The target is a thioredoxin domain-containing protein from the PVC group.

Target sequence: MDPKTTNLVTKRERTIWADSWLYCEAPKLEVETWLSDVPDTKDKYILVEFWGTYCPPCRRSIPILNGFRKKFKDELVVIGISHEPVDVVKNFKEYKIEYYSAVDTQERMKKKLNVFGIPHIIIIEPKYGCIVWEGFPLLKGYELTEQTIEKILAVERKEKGK

Starting minibinder sequence: NLDFKPTAEELREIIAEVESGEPGTSRISRRLMARPGGEANVYKYILFFLQLKLVEAEEEDDDSEEQKEMIALYEKAIELLKKALQ

The two are predicted to dock like this:
Amino acid sequence: MDPKTTNLVTKRERTIWADSWLYCEAPKLEVETWLSDVPDTKDKYILVEFWGTYCPPCRRSIPILNGFRKKFKDELVVIGISHEPVDVVKNFKEYKIEYYSAVDTQERMKKKLNVFGIPHIIIIEPKYGCIVWEGFPLLKGYELTEQTIEKILAVERKEKGK
Amino acid sequence: NLDFKPTAEELREIIAEVESGEPGTSRISRRLMARPGGEANVYKYILFFLQLKLVEAEEEDDDSEEQKEMIALYEKAIELLKKALQ
């Protein structure tokens, strides 16, 4: 083992199209415009997806994210952030986005994470704001599933049951 | 990704590190300290990782003495990290 060159995440990680920030404190949640209501993120997990209307796998993720929002809404805030202009995202009607939706054309969070392929998801835990899941949600064999989210939420559920 | 499990030795290193009060002496801590914000926040980064691995370990259908030892090590490390972060 080479103690200088790796962190525990990158040596055994599946492919991601961003820098790895797993278990690190997430960048500040910064957007230009909310197309939805502004979410109340206090004491909740936050799922952020970086996406675009032109992106086929991003479009396929929309109903999946709607499902996550519906199933876990008491514990999880789901946010889609597009780098596209407001008008482009507002005029996108192919799928109904039922979760929080925002635009950041300056790509503030996306650039800090060095996201170079979308869709890219981070899940942020509520106590310290650390990223606890990251990656391409539809990656074969490594998909972000309800079962994965259940395990992540189980950490906080266990703490509250004390 | 979540398929990497710490070894018992790695957990004992974390325990010794937190008990000593000198962050960054375990292998896992050194890896996380090199990450964004890690030098200042390494214990926060370790805590959720271990809490999640404990949830996974408790869900496994493994009642061996080795598994019981791993669960006890996770619980000890988590307790110490929480106290250090208070």
């Amino acid at each position: 083992m080479d103690p200088k060159t790796t962190n525990l995440v990158t040596k055994r990680e599946r492919t991601i199209w961003a820098d790895s920030w797993l278990y690190c404190e997430a960048p500040k949640l910064e957007v230009e415009t909310w197309l939805s209501d502004v979410p109340d993120t206090k004491d909740k997990y936050i799922l952020v997806e970086f996406w675009g209307t032109y992106c086929p796998p991003c479009r396929r993720s929309i109903p999946i994210l709607n499902g996550f929002r519906k199933k876990f809404k008491d514990e999880l805030v789901v946010i889609g952030i597009s780098h596209e202009p407001v008008d482009v995202v507002k005029n996108f009607k192919e799928y109904k986005i039922e979760y929080y939706s925002a635009v950041d054309t300056q790509e503030r969070m996306k650039k800090k994470l060095n996201v170079f392929g979308i869709p890219h998801i981070i899940i942020i835990e509520p106590k310290y704001g650390c990223i606890v899941w990251e990656g391409f949600p539809l990656l074969k064999g490594y998909e972000l599933t309800e079962q994965t989210i259940e395990k992540i939420l189980a950490v906080e559920r266990k703490e509250k049951g004390k | 990704n979540l398929d990497f499990k710490p070894t018992a030795e790695e957990l004992r290193e974390i325990i010794a590190e937190v008990e000593s009060g000198e962050p960054g002496t375990s292998r896992i801590s050194r890896r996380l300290m090199a990450r964004p914000g890690g030098e200042a926040n390494v214990y926060k980064y370790i805590l959720f990782f271990l809490q999640l691995k404990l949830v996974e370990a408790e869900e496994e259908d493994d009642d061996s003495e080795e598994q019981k030892e791993m669960i006890a090590l996770y619980e000890k490390a988590i307790e110490l990290l929480k106290k250090a972060l208070q």

All structures and outcomes here are model predictions, untested by experiment.

Q: What does changing binder glutamate 59 to methionine, in helix 3, do?

A: The modelled interface is essentially unchanged. Glu59 only grazes target Lys151, whereas Met59 packs against it, but the added contact brings no evident benefit. The starting design remains the running best.

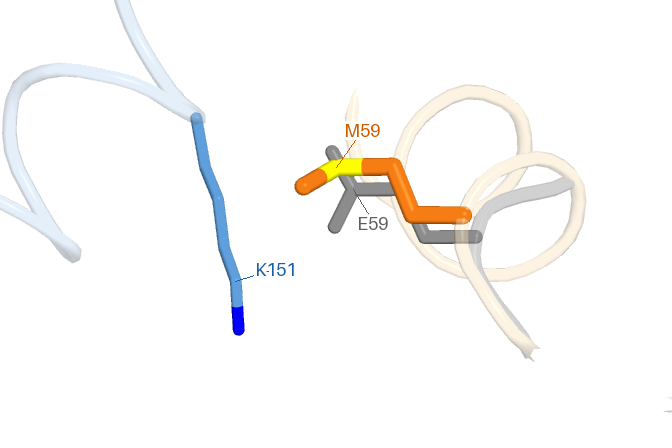
Glutamate 59 to methionine beside target Lys151, with the old side chain gray, the new one orange and target residues blue. Each close-up shows one of several predicted models, with close polar atoms joined by dashes; only those that persist from model to model count as bonds in the text.

Q: What about alanine 40 to glutamate, also in the binder's helix 3?

A: The modelled interface improves, and this variant becomes the running best. Neither side chain touches the target steadily, and binder Phe49 loses its contact with target Leu8, so the contacts do not explain the gain.

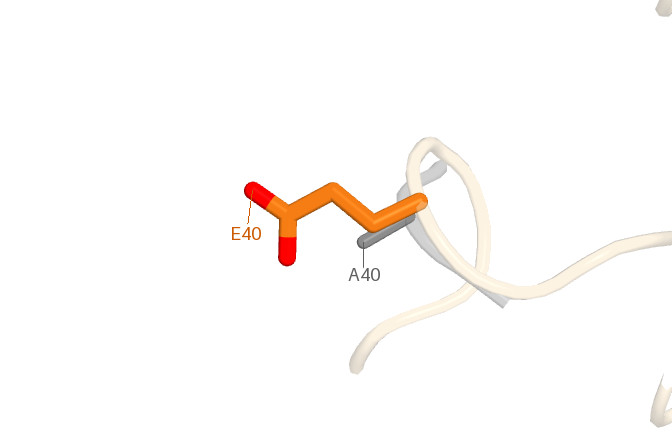
Alanine 40 to glutamate, with no target residue near enough to draw.

Q: How does binder glutamate 10 to arginine, in helix 1, fare?

A: The modelled interface holds level, so Glu10 stays. Reversing the charge removes a salt bridge to target Lys11, which suggests that this pairing contributes little.

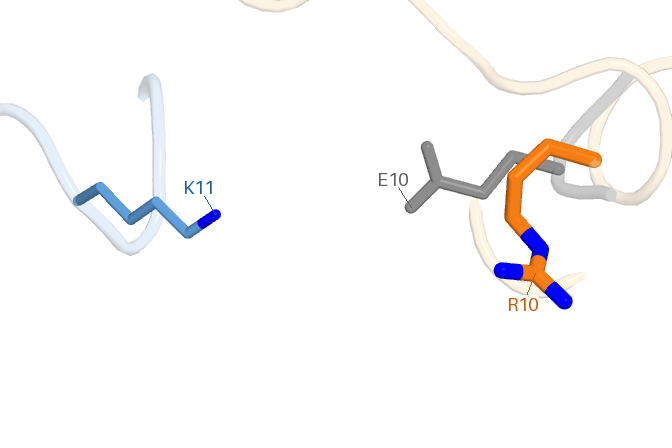
Glutamate 10 to arginine beside target Lys11.

Q: What follows from leucine 47 to phenylalanine in the binder's helix 3?

A: The modelled interface deteriorates sharply, and the substitution is dropped. Phe47 packs against target Tyr128, which Leu47 only brushed, but the binder shifts. Binder Tyr45, Phe48 and Leu85 lose their packing against target Glu25, Tyr45 and Tyr128, respectively. The larger ring probably gains its contact at the expense of the surrounding fit.

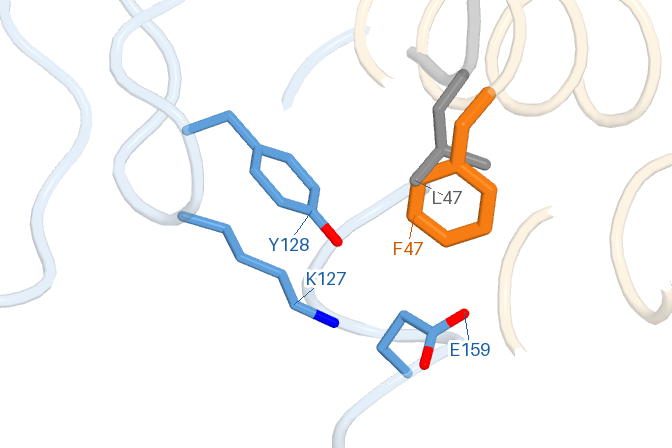
Leucine 47 to phenylalanine with target Lys127, Tyr128 and Glu159.

Q: What if the binder takes tyrosine 45 to isoleucine in helix 3 and leucine 85 to valine in helix 4?

A: The modelled interface deteriorates greatly, and neither is kept. Binder Tyr45 lay against target Tyr23, Cys24, Glu25 and Cys130 and hydrogen-bonded to the Glu25 backbone. Isoleucine, lacking the ring and hydroxyl, retains only Tyr23. Binder Val85 scarcely reaches target Tyr128, where Leu85 packed, and the pose shifts. Either shortened side chain could be responsible.

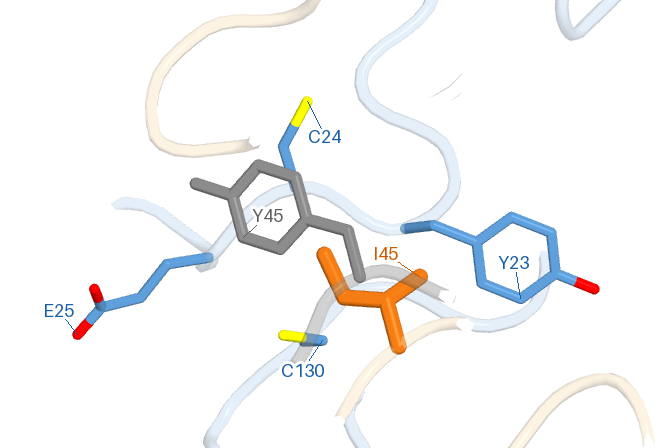
Tyrosine 45 to isoleucine with target Tyr23, Cys24, Glu25 and Cys130.

Q: How does the binder respond to asparagine 1 to glutamine in its opening loop, plus valine 55 to tryptophan in helix 3?

A: The modelled interface deteriorates severely, and both are discarded. Asn1 made a backbone hydrogen bond with target Arg12, and Val55 sat against target Ala154 and Val155. The variant cannot be placed reliably, so its contacts are unknown. Tryptophan may be too bulky beside that target helix, though its effect is not isolated.

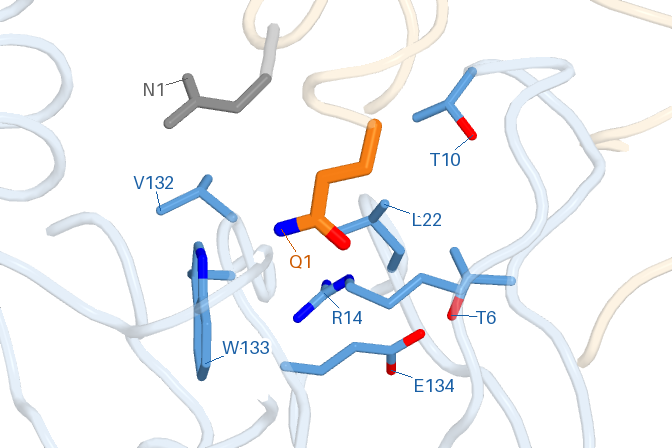
Asparagine 1 to glutamine, overlaid on the earlier pose, near target residues including Thr10, Arg14 and Trp133.

Q: And binder asparagine 1 to glutamate alone?

A: This leaves the modelled interface much as it was, and Asn1 is retained. Packing against target Arg12 replaces the backbone hydrogen bond, so that particular bond appears dispensable.

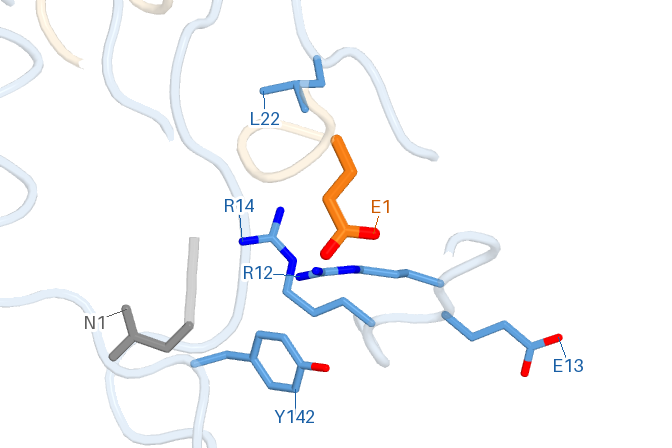
Asparagine 1 to glutamate, with the old binder overlaid on the new pose, near target residues including Arg12, Glu13 and Arg14.

Q: What comes of binder glutamate 58 to tyrosine in helix 3?

A: The modelled interface deteriorates markedly, so Glu58 stays. Its salt bridge to target Lys158 disappears, and the tyrosine finds no stable partner. Binder Val55 picks up contact with Lys158, but apparently cannot compensate for a disengaged position 58.

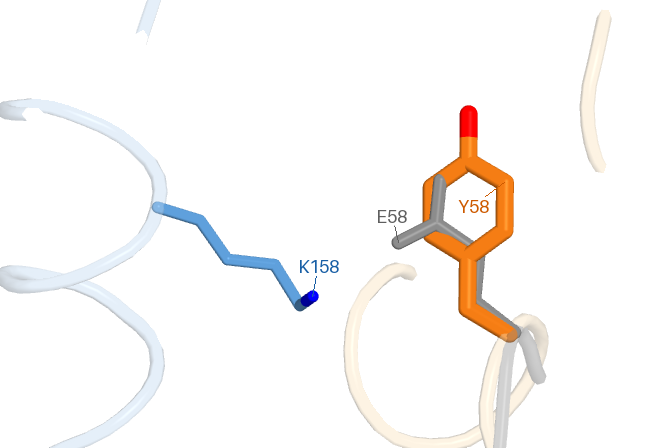
Glutamate 58 to tyrosine beside target Lys158.

Q: What happens with arginine 31 to asparagine in the binder's helix 2 and glutamate 58 to proline in helix 3?

A: The modelled interface deteriorates steeply, and the pair is set aside. Arg31 had rested on target Leu8 and Glu58 had paired with target Lys158, but this variant has no dependable placement. Proline removes the charge and may distort the helix, although the Arg31 substitution could also contribute.

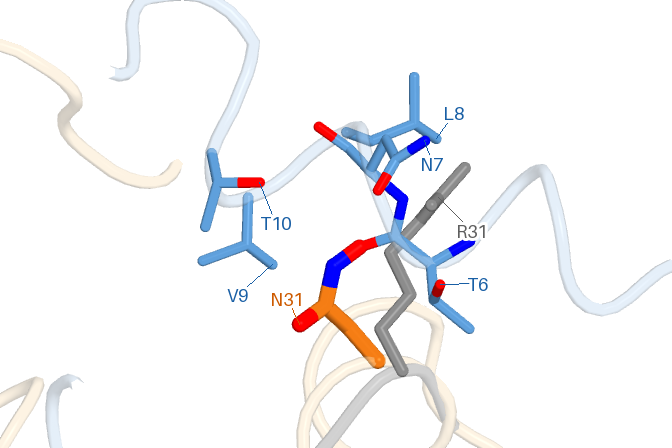
Arginine 31 to asparagine with target Thr6, Asn7, Leu8, Val9 and Thr10.

Q: Where does binder lysine 82 to isoleucine, in helix 4, lead?

A: The modelled interface deteriorates, and Lys82 is kept. It formed a salt bridge with target Glu159 while lying near target Lys162, and isoleucine engages neither. The attraction seems to be worth more than relief from the neighbouring positive charge.

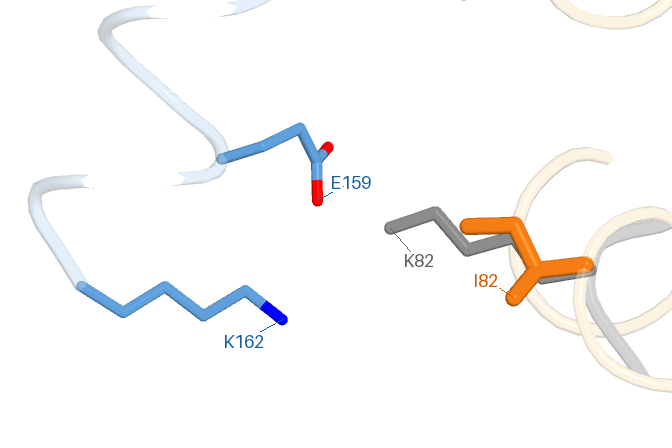
Lysine 82 to isoleucine with target Glu159 and Lys162.

Q: What about binder isoleucine 14 to leucine in helix 1 with phenylalanine 49 to methionine in helix 3?

A: With this pair the modelled interface improves, and both join Glu40 in the running best. Position 14 has no lasting target contact before or after. Met49 keeps the packing against target Tyr23 but gives up target Val9. The contacts offer no clear explanation, and neither substitution can be credited alone.

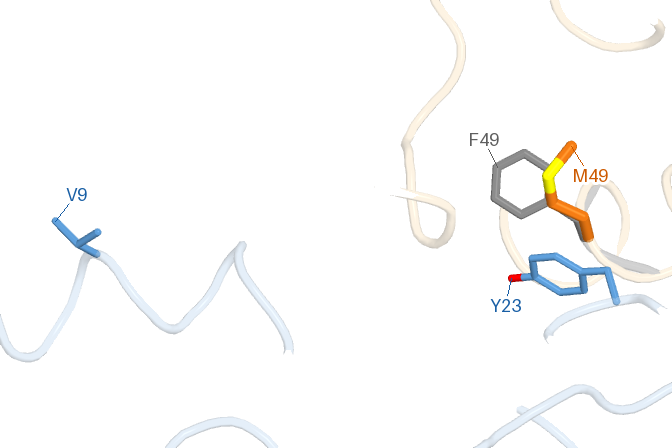
Phenylalanine 49 to methionine with target Val9 and Tyr23.

Q: Suppose the binder takes arginine 35 to methionine in a loop, with phenylalanine 48 to tyrosine, glutamine 51 to glutamate and glutamate 58 to aspartate in helix 3?

A: The modelled interface deteriorates drastically, no reliable pose emerges, and none is carried forward. Arg35 had hydrogen-bonded to the backbone of target Ser20 and Leu22, which methionine's side chain cannot mimic. Phe48 had nestled among target Tyr45, Glu125, Val132 and Val155, where an added hydroxyl may fit poorly. Gln51 had hydrogen-bonded to target Glu159, which a glutamate could repel, and Asp58 may fall short of target Lys158. These possible costs cannot be separated.

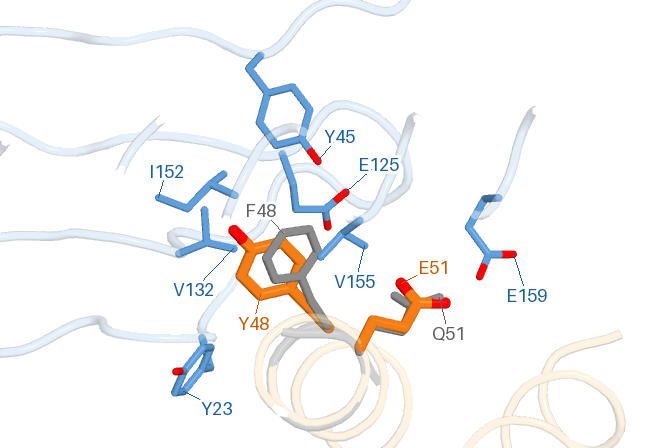
Phenylalanine 48 to tyrosine and glutamine 51 to glutamate, overlaid on the earlier pose, near target residues including Tyr45, Val132, Val155 and Glu159.

Q: What is the effect of leucine 32 to glutamine in the binder's helix 2?

A: The modelled interface deteriorates, and the running best stands. Gln32 hydrogen-bonds to the backbone of target Tyr23, a residue Leu32 only skimmed. However, binder Tyr45 moves its hydrogen bond from the backbone of target Glu25 to the side chain, and binder Leu85 loses target Tyr128. In this setting, those rearrangements may outweigh the new bond.

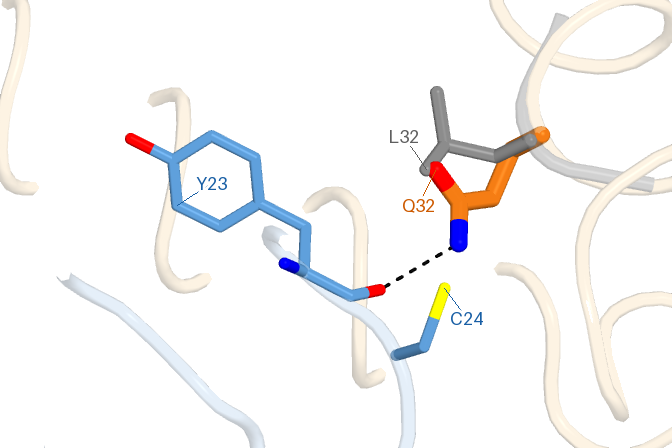
Leucine 32 to glutamine with target Tyr23 and Cys24.

Q: How about phenylalanine 48 to isoleucine, valine 55 to alanine, glutamate 58 to leucine and glutamate 59 to leucine, all in the binder's helix 3?

A: The modelled interface comes out about even, and the variant is not adopted. Ile48 keeps target Glu125 but trades target Tyr45, Val132 and Val155 for Tyr23, Tyr128 and Cys130. Ala55 largely withdraws from the target helix, Leu58 packs against target Lys158 in place of the salt bridge, and Leu59 maintains contact with target Lys151. New packing plausibly balances what is lost.

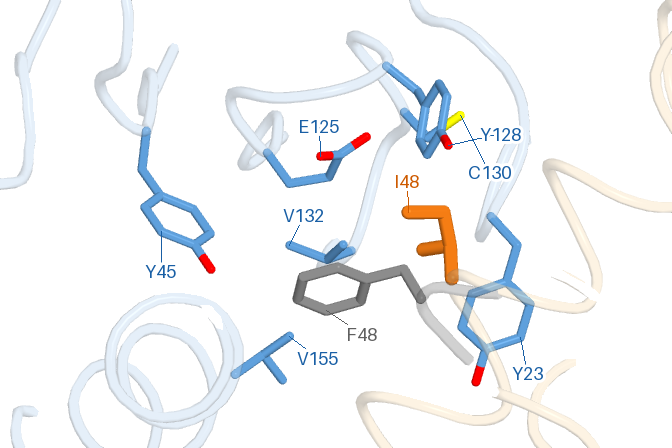
Phenylalanine 48 to isoleucine among target residues including Tyr23, Tyr45, Glu125, Tyr128 and Cys130.

Q: What does binder isoleucine 28 to leucine, in helix 2, do?

A: There is no appreciable change in the modelled interface, and the running best stands. Neither isomer contacts the target consistently here, which fits the neutral result.

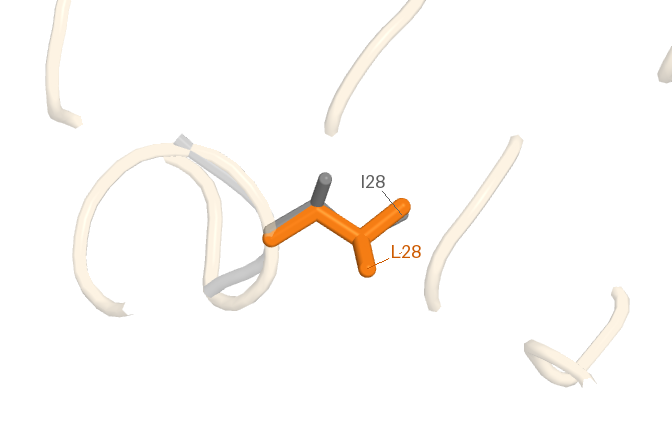
Isoleucine 28 to leucine, with no target residue close enough to show.

Q: What if binder arginine 12 to lysine in helix 1 is combined with isoleucine 28 to leucine and leucine 32 to glutamine in helix 2, and methionine 49 to phenylalanine in helix 3?

A: The modelled interface improves, and all four enter the running best. Positions 12 and 28 still lack steady target contacts, Gln32 only grazes target Tyr23, and Phe49 packs against that tyrosine as Met49 did. Elsewhere, binder Phe48 gains target Ile152 and binder Leu54 gains target Lys158, which may account for the benefit. No single substitution can claim it, and since Gln32 was unfavorable alone, context appears to matter.

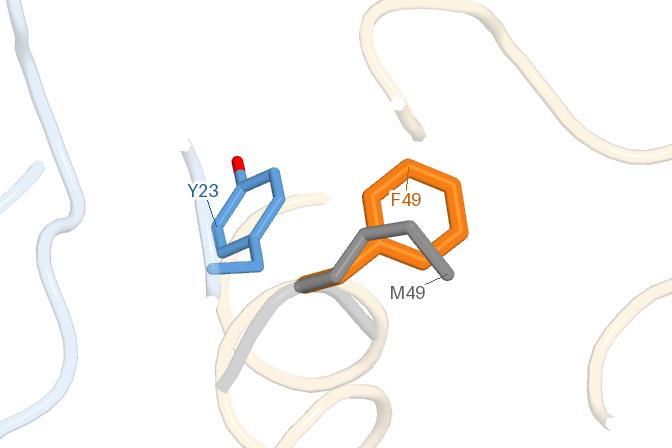
Methionine 49 to phenylalanine beside target Tyr23.

This variant is the overall best, with a modelled interface greatly improved over the start. It carries Lys12, Leu14, Leu28, Gln32 and Glu40, while position 49 has returned to phenylalanine.

Final sequence: NLDFKPTAEELKELIAEVESGEPGTSRLSRRQMARPGGEENVYKYILFFLQLKLVEAEEEDDDSEEQKEMIALYEKAIELLKKALQ

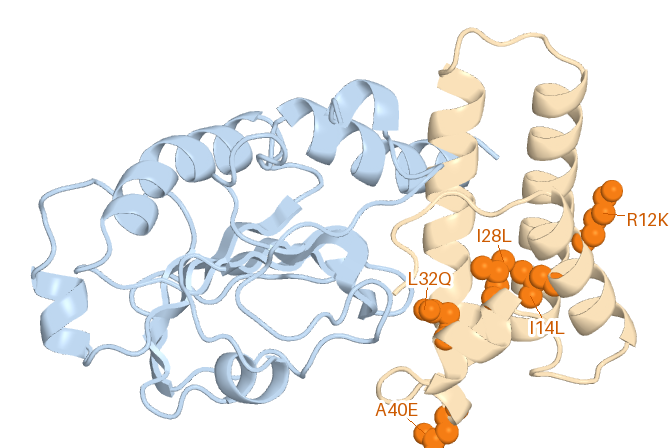
The final complex, with the target pale blue, the binder pale orange and side chains that differ from the start as orange spheres.

The predictions favor a binder whose helix 3 carries the interface. Binder Tyr45 offers a ring to target Tyr23, Cys24 and Cys130 and a hydrogen bond to the Glu25 backbone. Binder Phe48, Leu52 and Val55 supply hydrophobic packing around target Val155, while either phenylalanine or methionine at 49 can cover target Tyr23.

Around this core, the favored design has hydrogen-bond donors at binder Arg35 and Gln51 and a positive Lys82 facing target Glu159. Position 58 does best when it engages target Lys158, through glutamate or, in one combination, leucine.

The predictions disfavor phenylalanine at binder position 47, tyrosine at 58 and isoleucine at 82. Combined substitutions also suggest caution with shrinking binder Tyr45 or Leu85, enlarging Val55 or placing proline in helix 3. Every retained substitution lies at a position with little or no target contact in the final design, so the favored approach is to preserve the central contacts and vary their surroundings.